# Edits to a minibinder against a DUF4177 protein

The target was a DUF4177 domain-containing protein from Streptomyces.

Target sequence: MGFRDRVAAARIDTAAQARLKAGHRVFAYRLQVPQLPDNDMSSVADAIESVEAVGWRLEQMQPDSFTGQSAVGVNTSWMLVFRARV

Starting binder: MSLKEKIKEKYKEYRKQMEAVRKLKENGDVSEEEYREFVKKVEERILKGDLSGEEFQDLLNELLDRADERRAAQ

Here is the predicted structure of the unmutated complex.
């Protein structure tokens, strides 16, 4: 796991914790990860696992047609929708 | 290109994201009125020139915040 992957995972984890503490029932997040060869989804899977460990359950995952350019390349974006585990 | 055609082309790009929001309405997470306001805001942003992924996320977060505020007030 590279530095940018750990920063991205920390950001979504921080947002997930804040939303849960505030008592929200649904958490939506636009996750941007570097586009990796061979359809490697490990960065996305790690982020999802981190959010679920906070107390969320992934309910929807949609590809995001928006492509952003970063300083080091093209990112792949995902729209994630989580529901609080009660 | 007409307004309807412009909106239709942009909805092809957002089809999956809009389906996700529609499911939130169908599940009762957001009200019909809140959903219609969200759709209207999305269409307004499309007609003004573009809607970025970050702007879509902001509108979605506003929708979810409004729904949670409504439920907390009930």
């Amino acid at each position: 796991m590279g530095f940018r992957d750990r920063v991205a995972a920390a950001r979504i984890d921080t947002a997930a914790q804040a939303r849960l503490k505030a008592g929200h029932r649904v958490f939506a997040y636009r996750l941007q990860v570097p586009q990796l060869p061979d359809n490697d989804m490990s960065s996305v899977a790690d982020a999802i696992e981190s959010v679920e460990a906070v107390g969320w359950r992934l309910e929807q995952m949609q590809p995001d047609s928006f492509t952003g350019q970063s300083a080091v390349g093209v990112n792949t974006s995902w729209m994630l929708v989580f529901r609080a585990r009660v | 290109m007409s307004l309807k055609e412009k909106i239709k082309e942009k909805y092809k790009e957002y089809r999956k994201q809009m389906e996700a929001v529609r499911k939130l309405k169908e599940n009762g997470d957001v009200s019909e009125e809140e959903y219609r306001e969200f759709v209207k805001k999305v269409e307004e942003r499309i007609l003004k020139g573009d809607l970025s992924g970050e702007e879509f996320q902001d509108l979605l977060n506003e929708l979810l915040d409004r729904a949670d505020e409504r439920r907390a007030a009930q």

All structures and binding outcomes described here were computed, and none was measured experimentally.

## Trial 1

The binder received threonine in place of Leu24, a helix 1 residue that lay against the target's Val26. Predicted binding was far weaker than for the starting design, which remained the current lead. No reliable pose emerged, possibly because the shorter, more polar threonine covered the valine poorly.

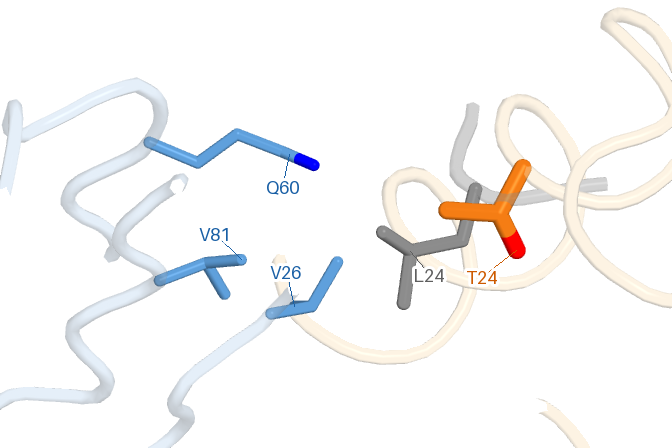
Threonine (orange) in place of Leu24 (gray), overlaid on the earlier pose, with target Val26, Gln60 and Val81 (blue). In every panel, a dashed line is a polar contact in that particular model; only those that persist from model to model count as bonds in the text.

## Trial 2

Arginine in place of Lys23, which touched target Gln60, accompanied proline in place of Leu64, which touched target Val26. The pair came out far behind in the prediction, with no dependable placement. Proline probably disrupted helix 3, although neither edit was tested alone.

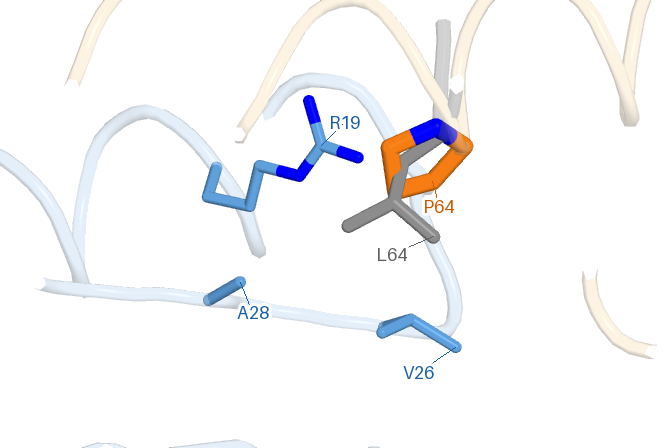
Proline in place of Leu64, with target Arg19, Val26 and Ala28.

## Trial 3

Helix 3 received tryptophan in place of Gln57 and serine in place of Asp65. Gln57 had hydrogen-bonded to the target backbone at Ala28 and Arg30, and Asp65 had formed a salt bridge with target Arg19. Predicted affinity was essentially unchanged, and neither edit was kept. Trp57 lay across target Ala28, Tyr29, Arg30 and Met79, while Ser65 only grazed Arg19. The ring's broad contact may have offset the lost polar bonds.

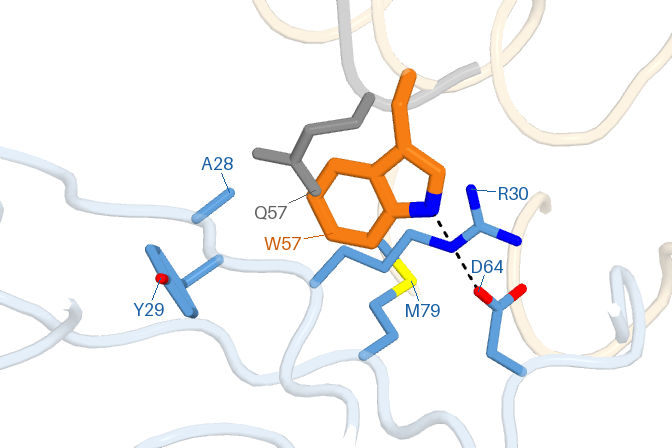
Tryptophan in place of Gln57, with target Ala28, Tyr29, Arg30 and Met79.

## Trial 4

Valine in place of Leu64 altered the helix 3 contact with target Val26. The edit was predicted to diminish binding, and the pose became uncertain. Valine is also hydrophobic, but its shorter reach and lower preference for helices may have counted against it.

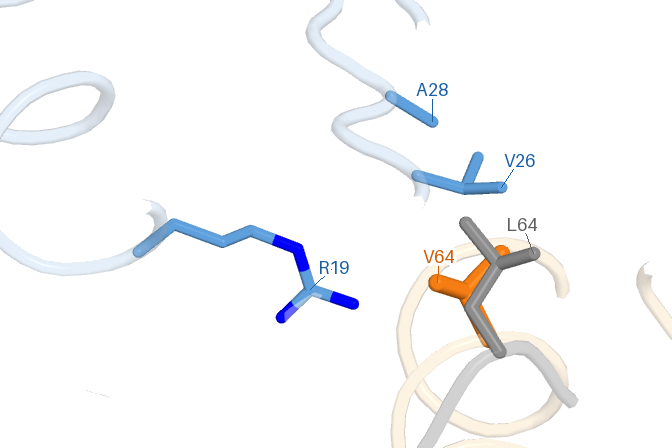
Valine in place of Leu64, with target Arg19, Val26 and Ala28.

## Trial 5

This trial combined lysine in place of Gln17 with tyrosine in place of Asp29. Gln17 had hydrogen-bonded to target Asp64 and the Pro63 backbone, while Asp29, in a loop, had touched target Val26 and paired with Arg83. Predicted affinity was much lower, and the binder could not be placed reliably. Losing the glutamine's bonds, the aspartate's salt bridge or both could have been responsible.

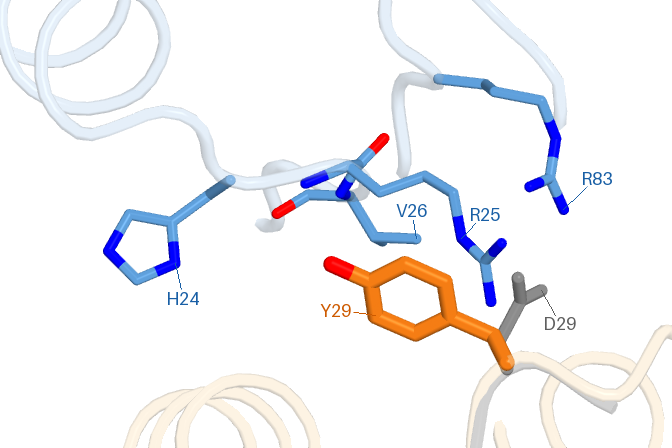
Tyrosine in place of Asp29, overlaid on the earlier pose, with target Val26 and Arg83.

## Trial 6

Alanine in place of Lys16 shortened a helix 1 side chain that rested on target Gln62. The variant came out about level in the prediction and was not retained. The pose shifted, bringing Ala16 against target Asp64. Helix 1 lost contacts with target Pro63, Ser65 and Phe66, while helix 3 gained hydrogen bonds to target His24 and the Arg25 backbone, perhaps in compensation.

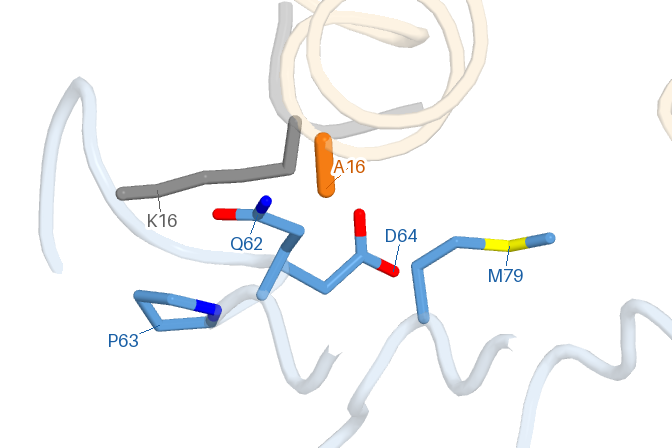
Alanine in place of Lys16, with the old binder overlaid on the new pose and target Gln62 and Asp64 shown.

## Trial 7

Valine in place of Leu64, beside target Val26, was joined by glutamine in place of Arg71, which had lain against the similarly charged target Arg25. Predicted binding was far weaker, with no trustworthy pose. The loss exceeded that from valine alone, suggesting that Arg71 was useful despite the neighbouring positive charge.

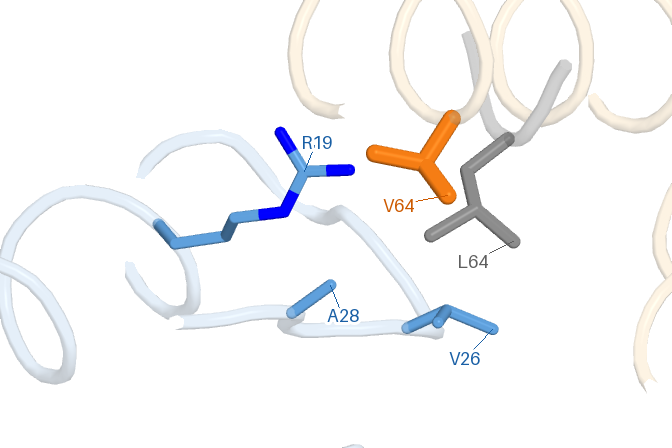
Valine in place of Leu64, with target Arg19, Val26 and Ala28.

## Trial 8

Glutamate in place of Gly53 added a side chain where helix 3 brushed target Arg30 and Phe66. The design came out behind in the prediction, and its placement was unresolved. Although glutamate could in principle pair with arginine, there may have been too little room.

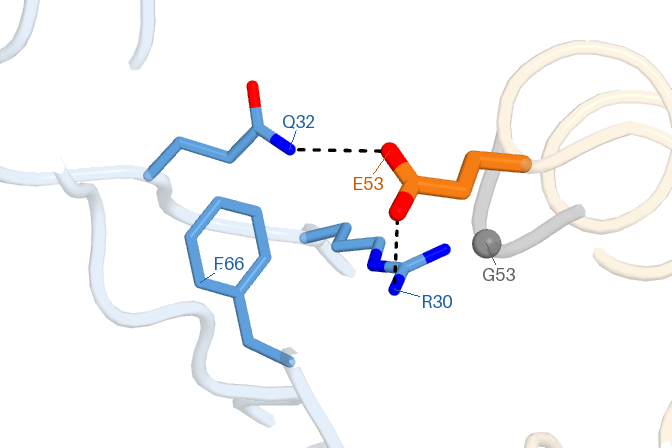
Glutamate in place of Gly53, with target Arg30, Gln32 and Phe66.

## Trial 9

Asparagine in place of Asp29 and glycine in place of Asp65 neutralized the partners of target Arg83 and Arg19, respectively. Together they were predicted to diminish binding sharply, and no clear pose remained. Because the Arg19 salt bridge had been lost without net cost in trial 3, the likelier causes were the missing charge at position 29 or glycine loosening helix 3.

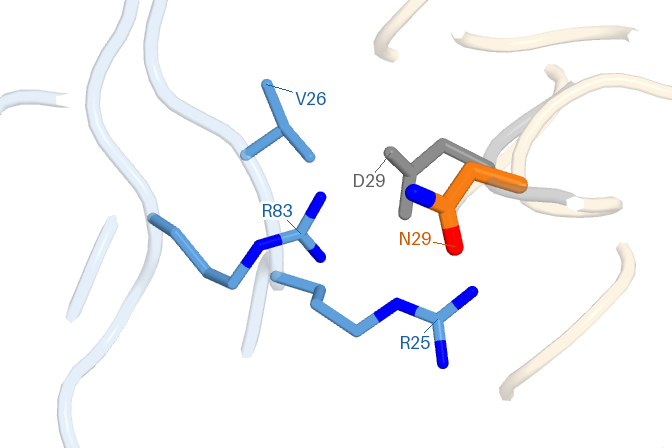
Asparagine in place of Asp29, overlaid on the earlier pose, with target Arg25, Val26 and Arg83.

## Trial 10

Helix 1 received methionine in place of Lys23, which leaned on target Gln60. Predicted affinity stayed about the same, so the current lead stood. Met23 scarcely reached Gln60, suggesting that neither this contact nor the lysine's charge mattered much.

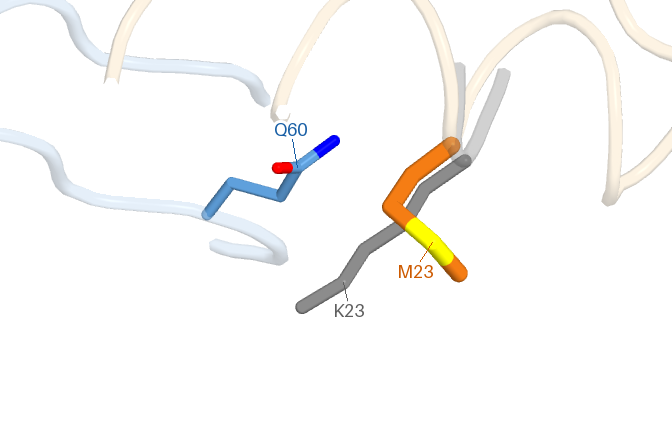
Methionine in place of Lys23, with target Gln60.

## Trial 11

Glutamate in place of Leu51 changed a loop residue in marginal contact with target Phe66. Predicted binding was weaker. Glu51 made no consistent contact with the target, and a charge may have suited the surroundings of the aromatic ring less well than leucine did.

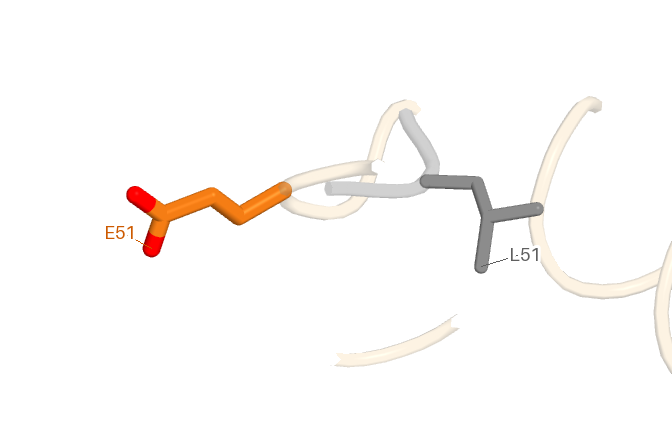
Glutamate in place of Leu51, with the old binder overlaid on the new pose and no target residue near enough to show.

## Trial 12

Methionine in place of Ala20 was paired with glutamate in place of Asp68. Ala20, in helix 1, had touched target Met79 and made a backbone hydrogen bond to Gln60, while Asp68, in helix 3, had hydrogen-bonded to target His24. The variant came out ahead in the prediction and became the current lead.

Met20 kept the backbone bond and spread across target Gln60, Gln62, Met79, Leu80 and Val81, while binder Gln17 lost contact with Met79. Glu68 stayed against His24 but bonded to the backbone of target Arg25, and binder Arg71 gained a bond to that of target Gly23. Fuller coverage of the partly hydrophobic strand surface was a plausible cause, but the two edits were not separated.

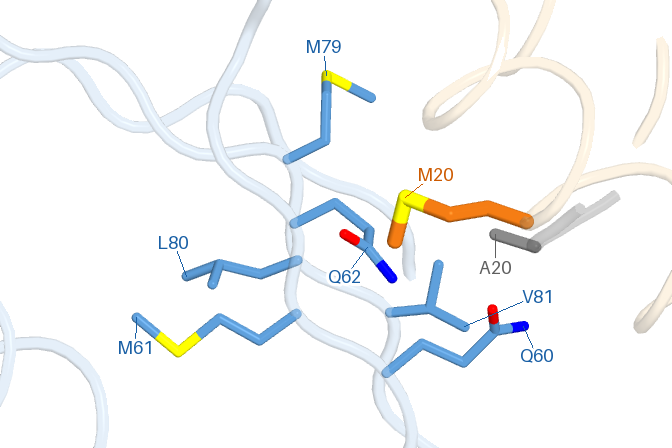
Methionine in place of Ala20, with target Gln60, Gln62, Met79, Leu80 and Val81.

## Trial 13

The edits were tryptophan in place of Gln17 and leucine in place of Phe56. Both old residues had touched target Phe66, with Gln17 also bonding to target Pro63 and Asp64, and Phe56 reaching target Met79 from helix 3. Predicted affinity was lower than for the current lead. Trp17 rested against Asp64 and Phe66 without the hydrogen bonds, and Leu56 had no persistent target contact. Either loss could have explained the decline.

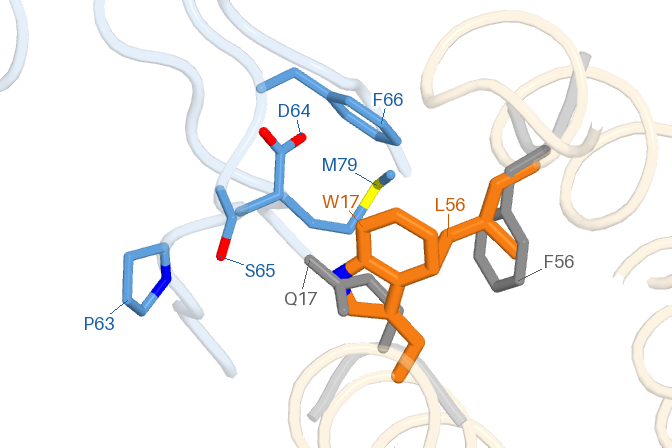
Tryptophan in place of Gln17 and leucine in place of Phe56, with target Pro63, Asp64, Phe66 and Met79.

## Trial 14

Proline was put in place of Glu68, which touched target His24 and bonded to the Arg25 backbone. Predicted binding was much weaker. Pro68 still met His24 but lacked the hydrogen bond, and binder Gln17 lost its bond to target Asp64. Proline probably also distorted the end of helix 3.

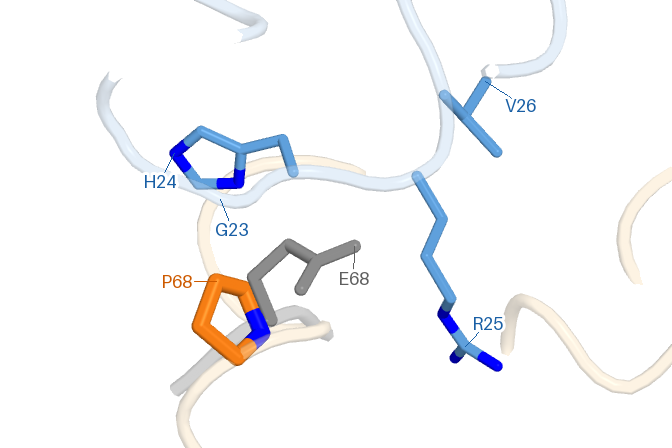
Proline in place of Glu68, with target His24 and Arg25.

## Trial 15

Serine in place of Met20 accompanied methionine in place of Arg71. Met20 had covered the patch around target Met79, and Arg71 had contacted target Gly23 and Arg25. The design fell far behind in the prediction and had no well-defined pose. A small polar serine probably left the patch exposed, though losing the arginine may also have contributed.

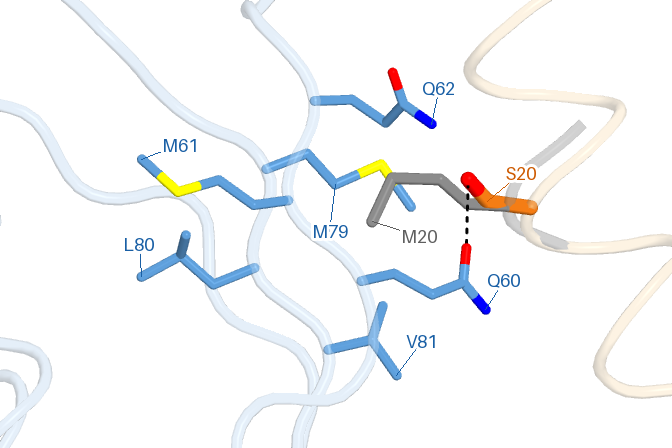
Serine in place of Met20, with target Gln60, Gln62, Met79 and Val81.

## Trial 16

Phenylalanine in place of Tyr14 removed a hydroxyl from a helix 1 residue touching target Phe66, and lysine in place of Asp65 reversed the charge facing target Arg19. Predicted affinity was far lower, and the binding arrangement was uncertain. Repulsion between Lys65 and Arg19 was a likely cause, but the edit at position 14 could not be excluded.

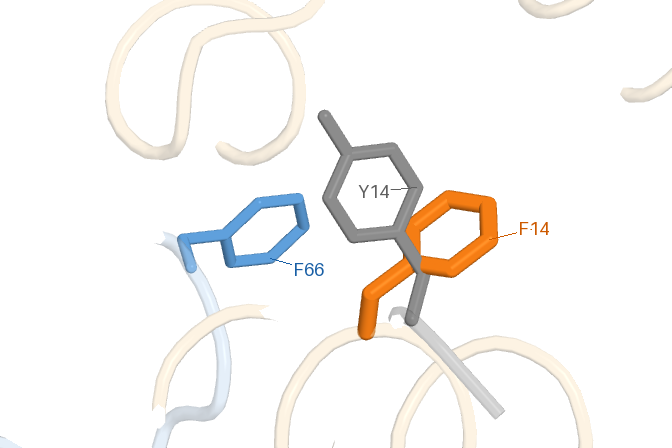
Phenylalanine in place of Tyr14, overlaid on the earlier pose, with target Phe66.

## Trial 17

Helix 1 received glutamine in place of Met20, over the target's Met79 patch, and tyrosine in place of Asn27, which skimmed target Glu59 and Arg83. The combination was predicted to diminish binding greatly. Gln20 gained a hydrogen bond to the Met79 backbone but lost contact with target Leu80 and Val81. Tyr27 remained peripheral, and binder Arg71 lost its bond to target Gly23 and its packing against Arg25. As in trial 15, the result suggested a nonpolar preference at position 20 without isolating it.

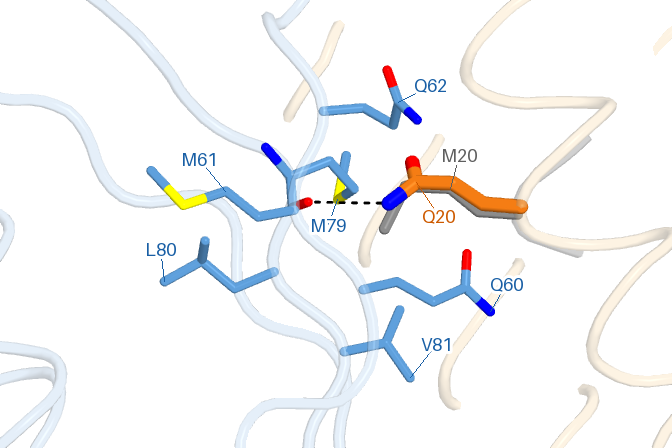
Glutamine in place of Met20, with target Gln60, Met79, Leu80 and Val81.

## Trial 18

Isoleucine in place of Tyr14 exchanged the ring lying against target Phe66 for a branched aliphatic side chain. The edit was predicted to boost binding and was kept. Ile14 maintained the contact, binder Lys10 also reached Phe66, and binder Gln17 traded its hydrogen bond with target Asp64 for one to the Ser65 backbone. The smaller side chain may have let helix 1 settle better against this target loop.

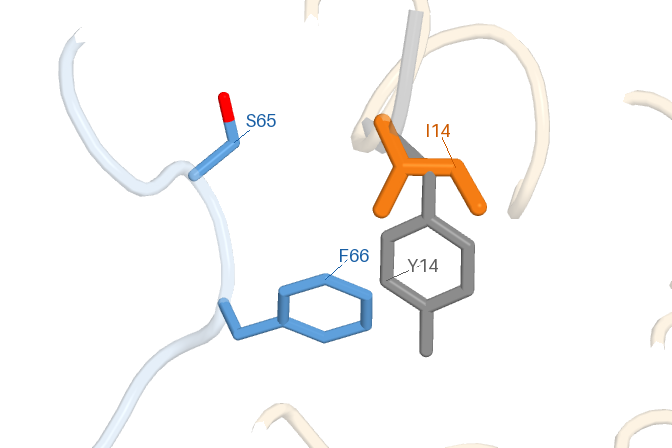
Isoleucine in place of Tyr14, with target Ser65 and Phe66.

## The resulting design and the target's preferences

The best design carried isoleucine in place of Tyr14, methionine in place of Ala20 and glutamate in place of Asp68. Its predicted binding was far stronger than that of the starting design, and its interface was modelled with confidence.

Final binder: MSLKEKIKEKYKEIRKQMEMVRKLKENGDVSEEEYREFVKKVEERILKGDLSGEEFQDLLNELLDRAEERRAAQ

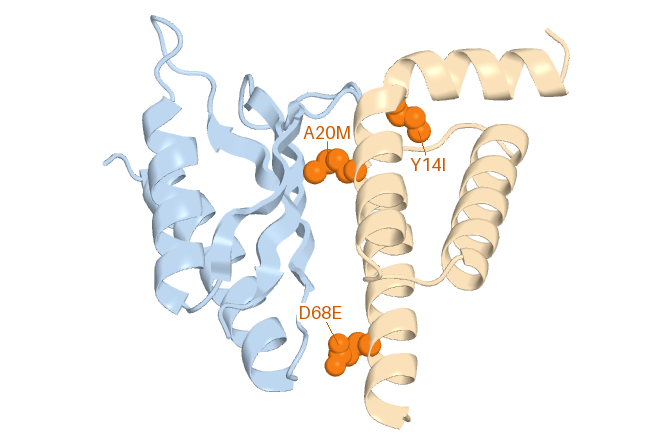
The whole final complex, with the target pale blue, the binder pale orange and the side chains that differ from the start as orange spheres.

The predictions favored hydrophobic coverage of the target's strands and its Phe66 loop. This meant a long nonpolar side chain at binder position 20 over target Met79 and Val81, isoleucine at 14 against target Phe66, and leucines at 24 and 64 near target Val26. They also favored keeping binder Leu51, the small Gly53 and, less certainly, Phe56.

Among polar contacts, where most evidence came from paired edits, the predictions favored binder Gln17 bonding to the target's Pro63 to Ser65 stretch, Asp29 opposite target Arg83, and Glu68 and Arg71 beside target His24 and Arg25. Binder positions 16 and 23 tolerated change, as did 57 and 65 when given tryptophan and serine together. The predictions argued against proline in helix 3, shorter replacements for the leucines near Val26, and glutamate at 51 or 53, and probably also against polar residues at 20 or a positive charge facing target Arg19.